The target is a bacterial hydrolase.

Target sequence: MNASRNAAGPFEAVDAVTVEAGYATGLLGIPPEAHGLVLFAHGSGSGRFSPRNTMVAQALQRVGLATLLLDLLRDGEARDRRNVFDITLLAKRLRGATHWVQRAPHLAALPVCYFGAITGAGAALLAASADDARITAIVSRGGRPDLAGATALARVRAPTLLVVGSRDTAVIALNRAAMRAMTCECDMVIVPGATHLFEEEVTLEQVANHAVGWFLSHLRAPL

Starting minibinder: MKIPKRQRIGGYEIIVEDISPEDEVSFRLIEPDGDVSDVELDRFEYEMFIASLKDLNPDVEILEA

Computed backbone of the complex, before any changes:
Amino acid sequence: MNASRNAAGPFEAVDAVTVEAGYATGLLGIPPEAHGLVLFAHGSGSGRFSPRNTMVAQALQRVGLATLLLDLLRDGEARDRRNVFDITLLAKRLRGATHWVQRAPHLAALPVCYFGAITGAGAALLAASADDARITAIVSRGGRPDLAGATALARVRAPTLLVVGSRDTAVIALNRAAMRAMTCECDMVIVPGATHLFEEEVTLEQVANHAVGWFLSHLRAPL
Amino acid sequence: MKIPKRQRIGGYEIIVEDISPEDEVSFRLIEPDGDVSDVELDRFEYEMFIASLKDLNPDVEILEA
Repeated sequence: MNASRNAAGPFEAVDAVTVEAGYATGLLGIPPEAHGLVLFAHGSGSGRFSPRNTMVAQALQRVGLATLLLDLLRDGEARDRRNVFDITLLAKRLRGATHWVQRAPHLAALPVCYFGAITGAGAALLAASADDARITAIVSRGGRPDLAGATALARVRAPTLLVVGSRDTAVIALNRAAMRAMTCECDMVIVPGATHLFEEEVTLEQVANHAVGWFLSHLRAPL
Repeated sequence: MKIPKRQRIGGYEIIVEDISPEDEVSFRLIEPDGDVSDVELDRFEYEMFIASLKDLNPDVEILEA
């Protein structure tokens, strides 16, 4: 089944299969002639089945980007808020999944990007701050990049887009604080009418459009 | 452990206005460029946010305990 159609709708991801990427379980979707791979960092519950992440993943697949929707915490772990906010644990597992895809023969050639939500955004930035990290670009949706810590934020090299909703002034302020700590290419987009959850279809579509634009602009065009 | 009523962390100023019985911390955040936001976080989230600011900005001044 090919999800490369340009129509909005409940179309499942192309070749969505369950994989074990290190300690993380994920749903892997690979469109025809994929030229990049986006790992979704999610710190709560069954994120790989999230309708919001699925919608964004489908938008990315329609433009030739493979997606891996990851659960960084097991169900039992996700019920404990201390694990949900354990950015070090989440980042460690995201790095493990990243190493897994970079060694998998059919994925290893794809540039890797991160899409993180809420505490997953903090995990993505911390993971990308490692000296050996090879992450092409990062998008944060309604995230807590501040939780990565200032030292890590200053070390991130991957171009980072912070997408925040206009209705959540606390999240805007926290994202501005993180942006001030960053030294890489970093931009912030405020989506009118949205909270950090991006619950409305229109606001989620804007997130997907911004993510598509950011990732494509930082991925090399095919020779 | 103890949340100061007012502190400056680098260019940020944090003014705690209320702590509810459910441990929700209501505070005013003044950013380095002068932007002001009214923020509410539970105590756990608040302490993590403050720790993150202190990690970036070691110059901390308690203005009101």

All structures and binding outcomes described here come from computation, and none was measured in an experiment.

## Variant 1: F49R

The substitution F49R was predicted to impair binding severely. In the starting design, F49 on the binder's helix rested against the target's L174, whereas the arginine variant could not be placed on the target with confidence. A charged side chain is probably a poor partner for that greasy leucine. The starting design remained the incumbent, the design to beat.

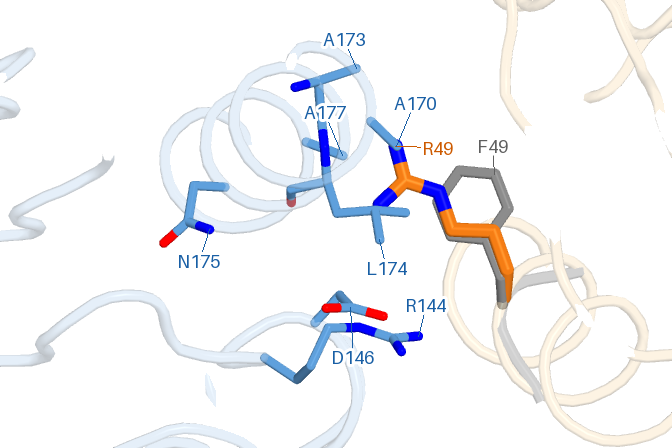
F49R overlaid on the earlier pose near target A170 and L174, with the old side chain in gray, the new one in orange and target residues in blue. Only one of the repeated predictions is pictured each time, with dashes for its possible hydrogen bonds; only those that persist from model to model count as bonds in the text.

## Variant 2: D55P

D55P ranked far below the incumbent. The binder's D55, late in the helix, had hydrogen-bonded to the backbone of target A150 and T151, and with proline there no reliable complex emerged. Proline cannot make those bonds and tends to distort helices, so either effect could have been responsible.

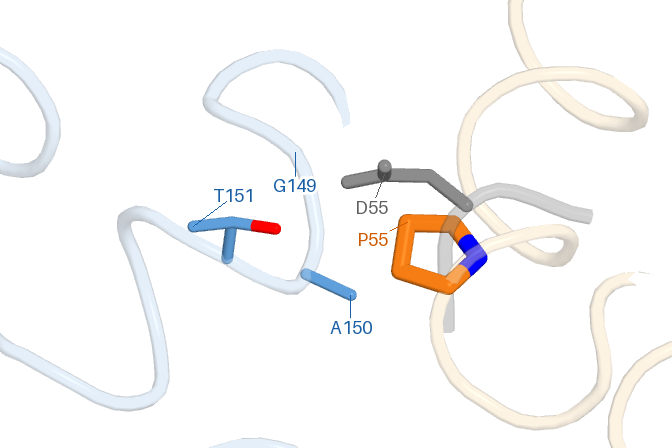
D55P overlaid on the earlier pose beside target G149, A150 and T151.

## Variant 3: Y12V/E31R

Y12V/E31R underperformed in silico. Both positions lie on the binder's strands: Y12 had touched target A177 and hydrogen-bonded to R180, while E31 had contacted A173 and formed salt bridges with R176 and R180. The variant's placement was uncertain. Facing those arginines with another positive charge plausibly caused repulsion, though the loss of the tyrosine may also have mattered.

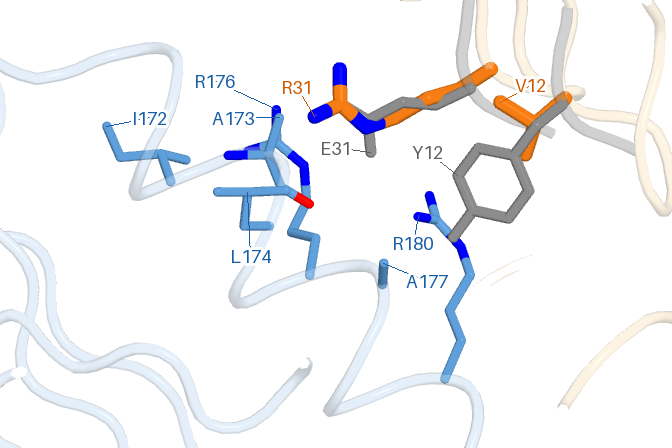
Y12V/E31R overlaid on the earlier pose near target R176, A177 and R180.

## Variant 4: F44Y

For F44Y, the predicted effect was positive. F44, on the binder's helix, had leaned against target F85, but the tyrosine kept no consistent contact, and the salt bridge from binder D42 to target R81 disappeared too. Elsewhere, binder V39 gained contact with target T169, and binder L41 and F49 with A170. The benefit may have come from this slight reseating, since nothing at position 44 itself explained it. This variant became the incumbent.

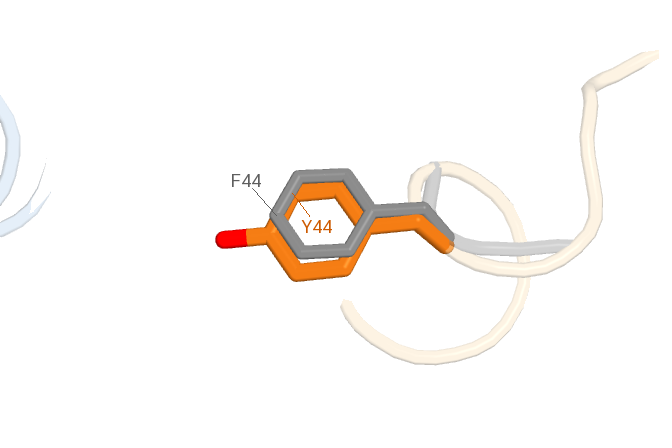
F44Y with the old binder overlaid on the new pose, and no target residue close enough to draw.

## Variant 5: Y12V

On its own, Y12V ranked lower than the new incumbent. The tyrosine had hydrogen-bonded to target R180, which the valine only grazed. Valine suits a strand, but it is short and has no hydroxyl, so the lost reach and hydrogen bond were the likely cost.

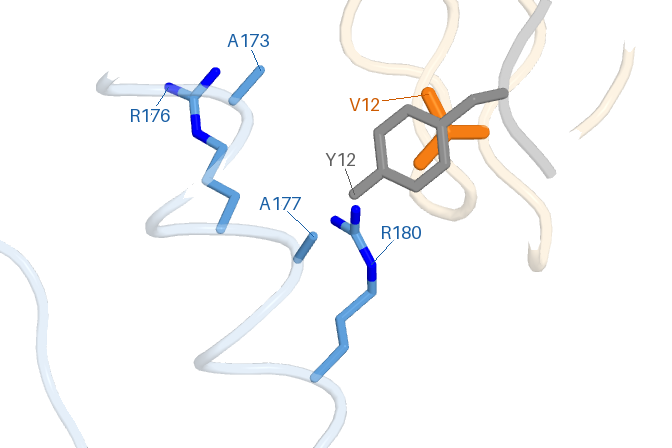
Y12V near target A173, R176, A177 and R180.

## Variant 6: S52D/L53Y

S52D/L53Y underperformed by a wide margin in silico. On the binder's helix, S52 had nestled against target D146 and hydrogen-bonded to both it and R144, while L53 had met L174. The model found no convincing arrangement for the variant. Aspartate may have been repelled by D146, and tyrosine may have crowded L174, but the two effects could not be separated.

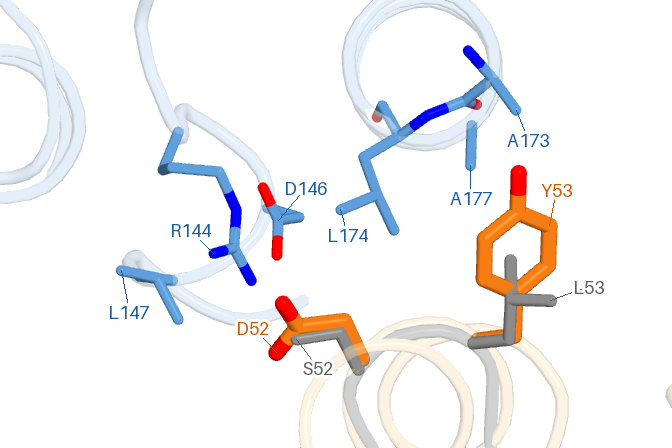
S52D/L53Y overlaid on the earlier pose near target R144, D146 and L174.

## Variant 7: D35E/E45D/S52D

The predicted effect of D35E/E45D/S52D was strongly negative. In the incumbent, strand residue D35 formed a salt bridge with target R176, helix residue E45 had no lasting contact, and S52 bonded to R144 and D146. The variant had no dependable docked structure. Its first two substitutions preserved charge, leaving the new acid beside target D146 as the main suspect, although it was not tested alone.

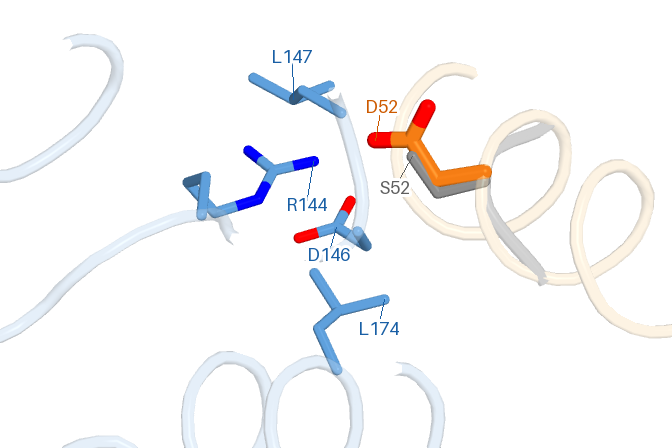
S52D overlaid on the earlier pose near target R144, D146 and L147.

## Variant 8: D35F/L56M

D35F/L56M was predicted to impair binding. Phenylalanine at binder position 35 gave up the salt bridge to target R176 and found no replacement. At the end of the helix, L56 had sat among target D146, G149, A150 and A177, and methionine occupied much the same site, exchanging G149 for A178.

Binder D42 regained its bridge to R81, but V39 lost touch with T169 and F49 with A173. The missing charge pair at position 35 could explain the decline, as could the more flexible side chain at 56.

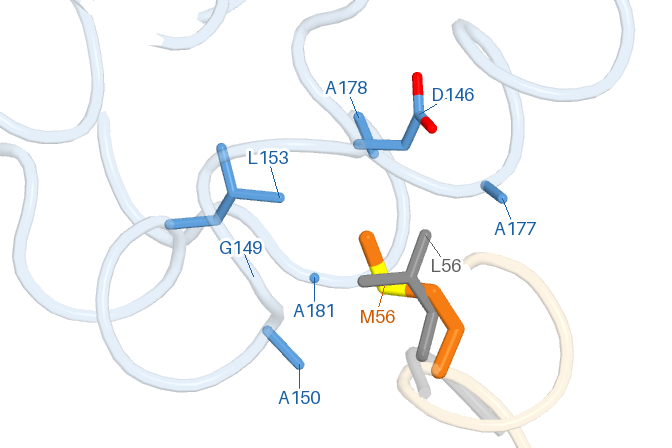
L56M among target D146, A150, A177 and A178.

## Variant 9: S52A

S52A ranked below the incumbent. Removing the hydroxyl eliminated the binder's hydrogen bonds from this position to target R144 and D146, and the alanine touched L174 instead. The bridge from binder D35 to target R176 also vanished. This single substitution suggested that the serine contributed polar bonding as well as a compact shape.

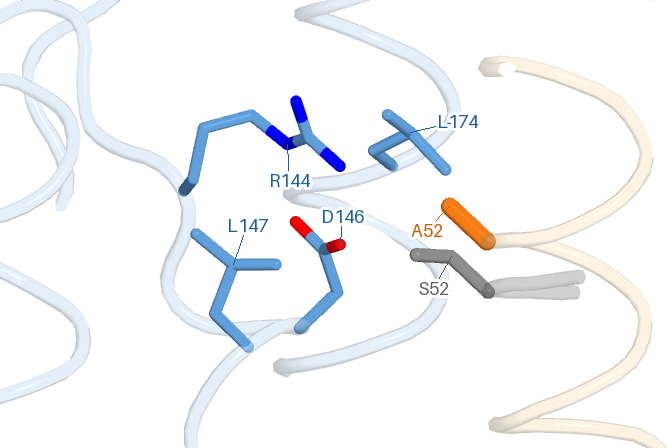
S52A near target R144, D146 and L174.

## Variant 10: F49Y/L56F

In silico, F49Y/L56F underperformed the incumbent. Binder Y49 kept the phenylalanine's contacts with target A170 and L174, lost A173, and added a hydrogen bond to the A170 backbone. F56 retained D146, A150 and A177, lost G149, and reached L153 and A181.

On the strands, binder Y12 gained contact with A173 and S37 hydrogen-bonded to T169. However, Y12 and P32 let go of R180, and D35 of R176. The larger side chains may have shifted the binder unfavorably, though the contacts gave no clear cause.

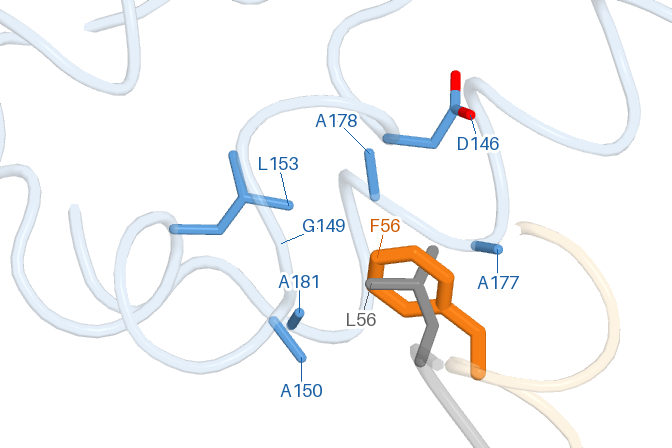
L56F among target A150, L153, A177 and A181.

## Variant 11: L56Q

L56Q was predicted to weaken binding sharply. The binder's leucine had filled a mostly nonpolar hollow formed by target G149, A150 and A177 beside D146, and with glutamine the binding geometry became uncertain. The two side chains are broadly similar in size, so the likely problem was burying a polar amide with few hydrogen-bond partners.

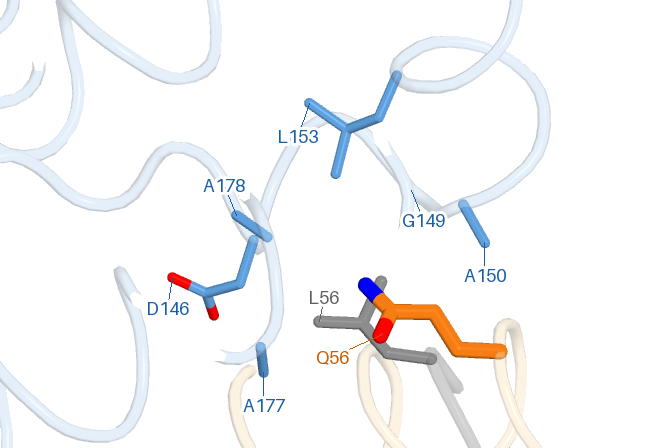
L56Q near target D146, G149, A150 and A177.

## Variant 12: D33E/S37W/D55L

D33E/S37W/D55L ranked lower than the incumbent. All three binder positions had been only marginally in touch with the target. Now E33, in a loop, formed a salt bridge with R180, the strand residue W37 lay across T169, I172 and R176, and L55 met L147 and G149. Binder S52 also picked up L174. These richer contacts did not explain the result, a reminder that touching more of the target need not improve a prediction.

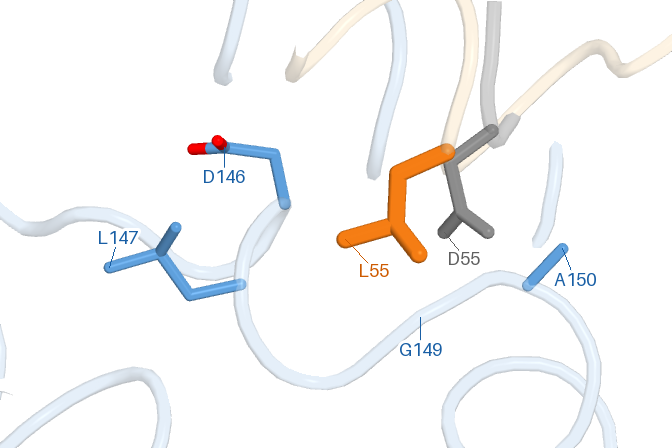
D55L near target D146, L147, G149 and A150.

## Variant 13: E45M/N57S

E45M/N57S outperformed the incumbent in silico. Where binder E45 had made no persistent contact, methionine settled against target F85. Position 57, in the loop after the helix, stayed clear of the target with either residue. Binder Y12 gained A173 and S37 hydrogen-bonded to T169, while the links from Y12 and P32 to R180 and from D35 to R176 were lost.

Methionine's flexible, nonpolar chain suits an aromatic ring, making it the more plausible contributor, though N57S could not be ruled out. Both substitutions were carried forward in the new incumbent.

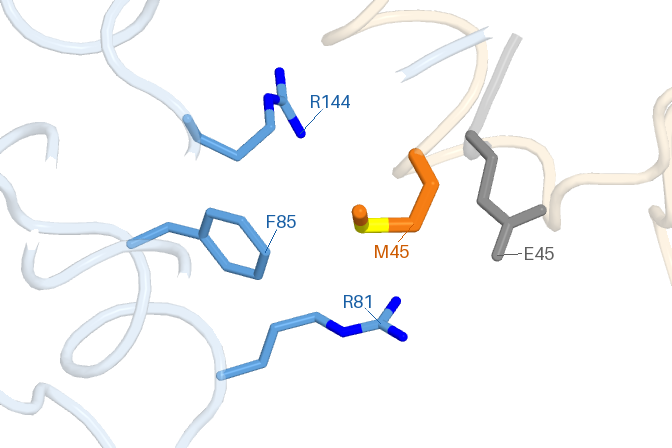
E45M near target R81, F85 and R144.

## Variant 14: S52A/L53Y

For S52A/L53Y, the predicted effect was large and negative. Binder S52 had hydrogen-bonded to target D146 and L53 had rested on L174, but the variant could not be positioned reliably. S52A alone had cost less in an earlier background, which hinted that the bulky tyrosine added a penalty of its own.

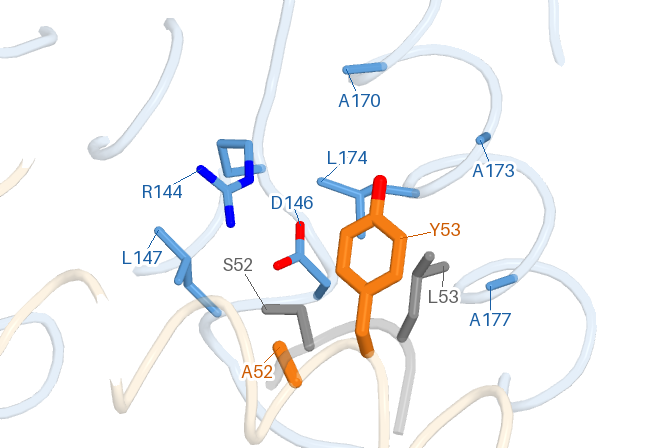
S52A/L53Y near target D146, A173 and L174.

## Variant 15: Y12Q/M45F/L56N

Y12Q/M45F/L56N ranked much lower than the incumbent. Binder Y12 had touched target A173, M45 had touched F85, and L56 had been tucked among D146, A150, A177 and A178. No trustworthy complex was obtained after the changes. Asparagine at 56 echoed the polar L56Q substitution and may have been enough to explain the drop, but the other two changes could have contributed.

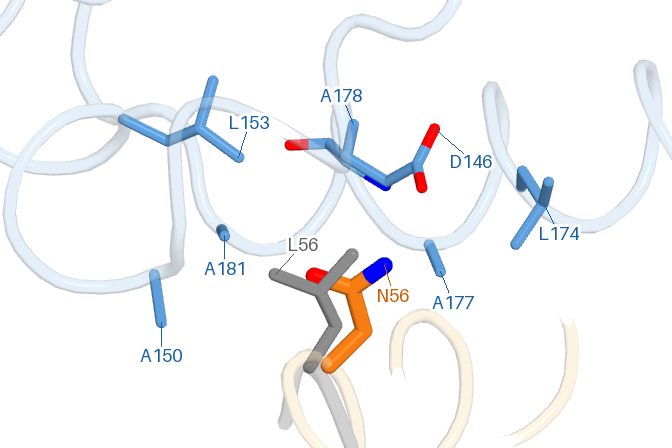
L56N overlaid on the earlier pose near target D146, A150, A177 and A178.

## Variant 16: L41M/Y44F/M48Q

L41M/Y44F/M48Q was predicted to improve binding. On the binder's strand, M41 brushed target A170, where the leucine had no longer held a stable contact. Y44 had by now come to lie against R81 and F85, and the restored phenylalanine did the same. Helix residue Q48 kept the methionine's contact with F85 but lost L147.

These small shifts did not account for the gain, and no single substitution could be credited. Glutamine was at least tolerated beside F85, perhaps because that spot is more exposed than the hollow around position 56. The variant became the incumbent.

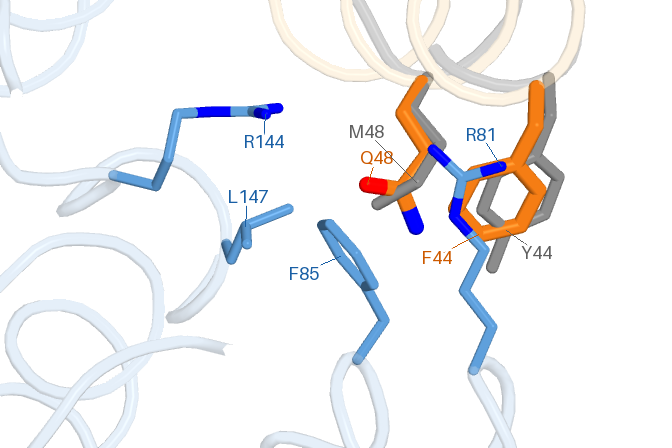
Y44F/M48Q near target R81, F85 and L147.

## Variant 17: I9V/F49M/L56E

I9V/F49M/L56E underperformed badly in silico. Binder I9, on the first strand, had been away from the interface, whereas F49 had covered target A170 and L174, and L56 had occupied its alanine-lined hollow. The variant's position on the target was unresolved. Burying an acid near target D146 was probably costly, and losing the ring at 49 may have compounded it.

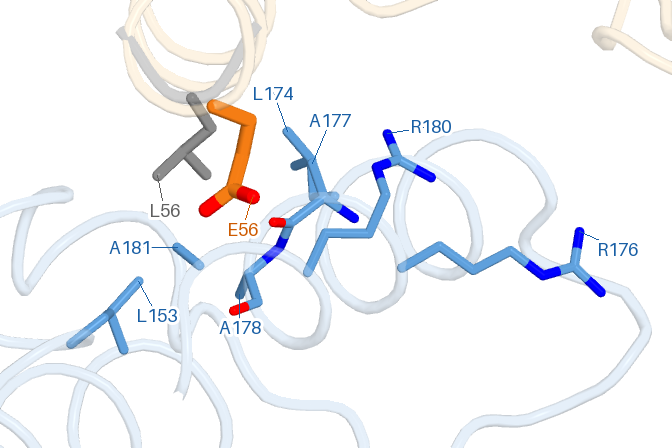
L56E overlaid on the earlier pose near target L153, A177, A178 and A181.

## Variant 18: F44K/S52D

F44K/S52D was predicted to impair binding greatly. The binder adopted a different pose, in which K44 had lost the phenylalanine's contacts with target R81 and F85. D52 abandoned the serine's partner, D146, to lie against A173 and R176 and form a salt bridge with R180. Like charges at both original sites, lysine by R81 and aspartate by D146, may have driven the move.

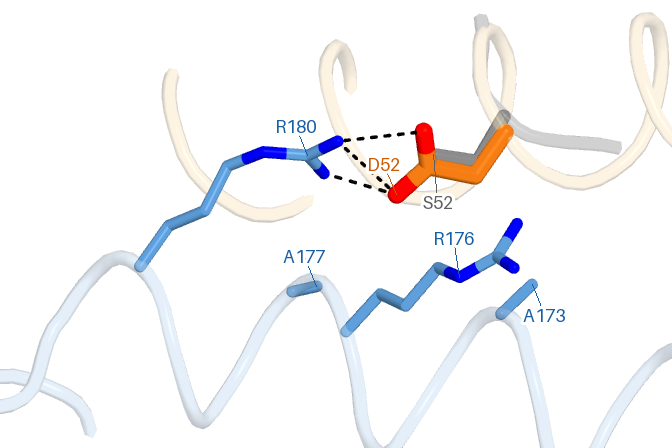
S52D with the old binder overlaid on the new pose, near target A173, R176, A177 and R180.

## What the target wants

The best design overall was variant 16, which ranked far above the start and had a confidently predicted interface. It carried L41M/E45M/M48Q/N57S, with position 44 back at phenylalanine.

Final sequence: MKIPKRQRIGGYEIIVEDISPEDEVSFRLIEPDGDVSDVEMDRFMYEQFIASLKDLSPDVEILEA

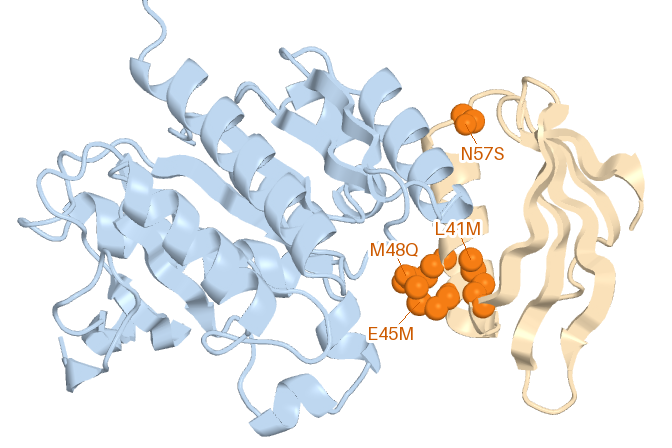
The final complex, with the target in pale blue, the binder in pale orange and side chains that differ from the start as orange spheres.

The predictions favored a binder helix with a nonpolar core of contacts: F49 against target A170 and L174, L53 against L174, and L56 among A150, A177 and A178. Leucine fared best at 56, where every variant with a polar or charged residue dropped steeply and those with methionine or phenylalanine dropped less. Within this face, position 52 favored a small hydrogen-bond donor, serine, for target D146. Nearby, binder D55 bonded to the A150 backbone.

Around target R81 and F85, the predictions favored an aromatic residue at binder position 44 and methionine at 45, with Q48 touching F85 and D42 pairing with R81. On the strands, the preferred design had tyrosine at 12 against A173, an acid at 31 for R176, and L29 and S37 against T169.

The changes to avoid, on these predictions, were arginine at 49, proline at 55, a polar residue at 56, and valine at 12 or alanine at 52. Aspartate at 52, tyrosine at 53, arginine at 31 and lysine at 44 also looked unfavorable, although each appeared only alongside other substitutions.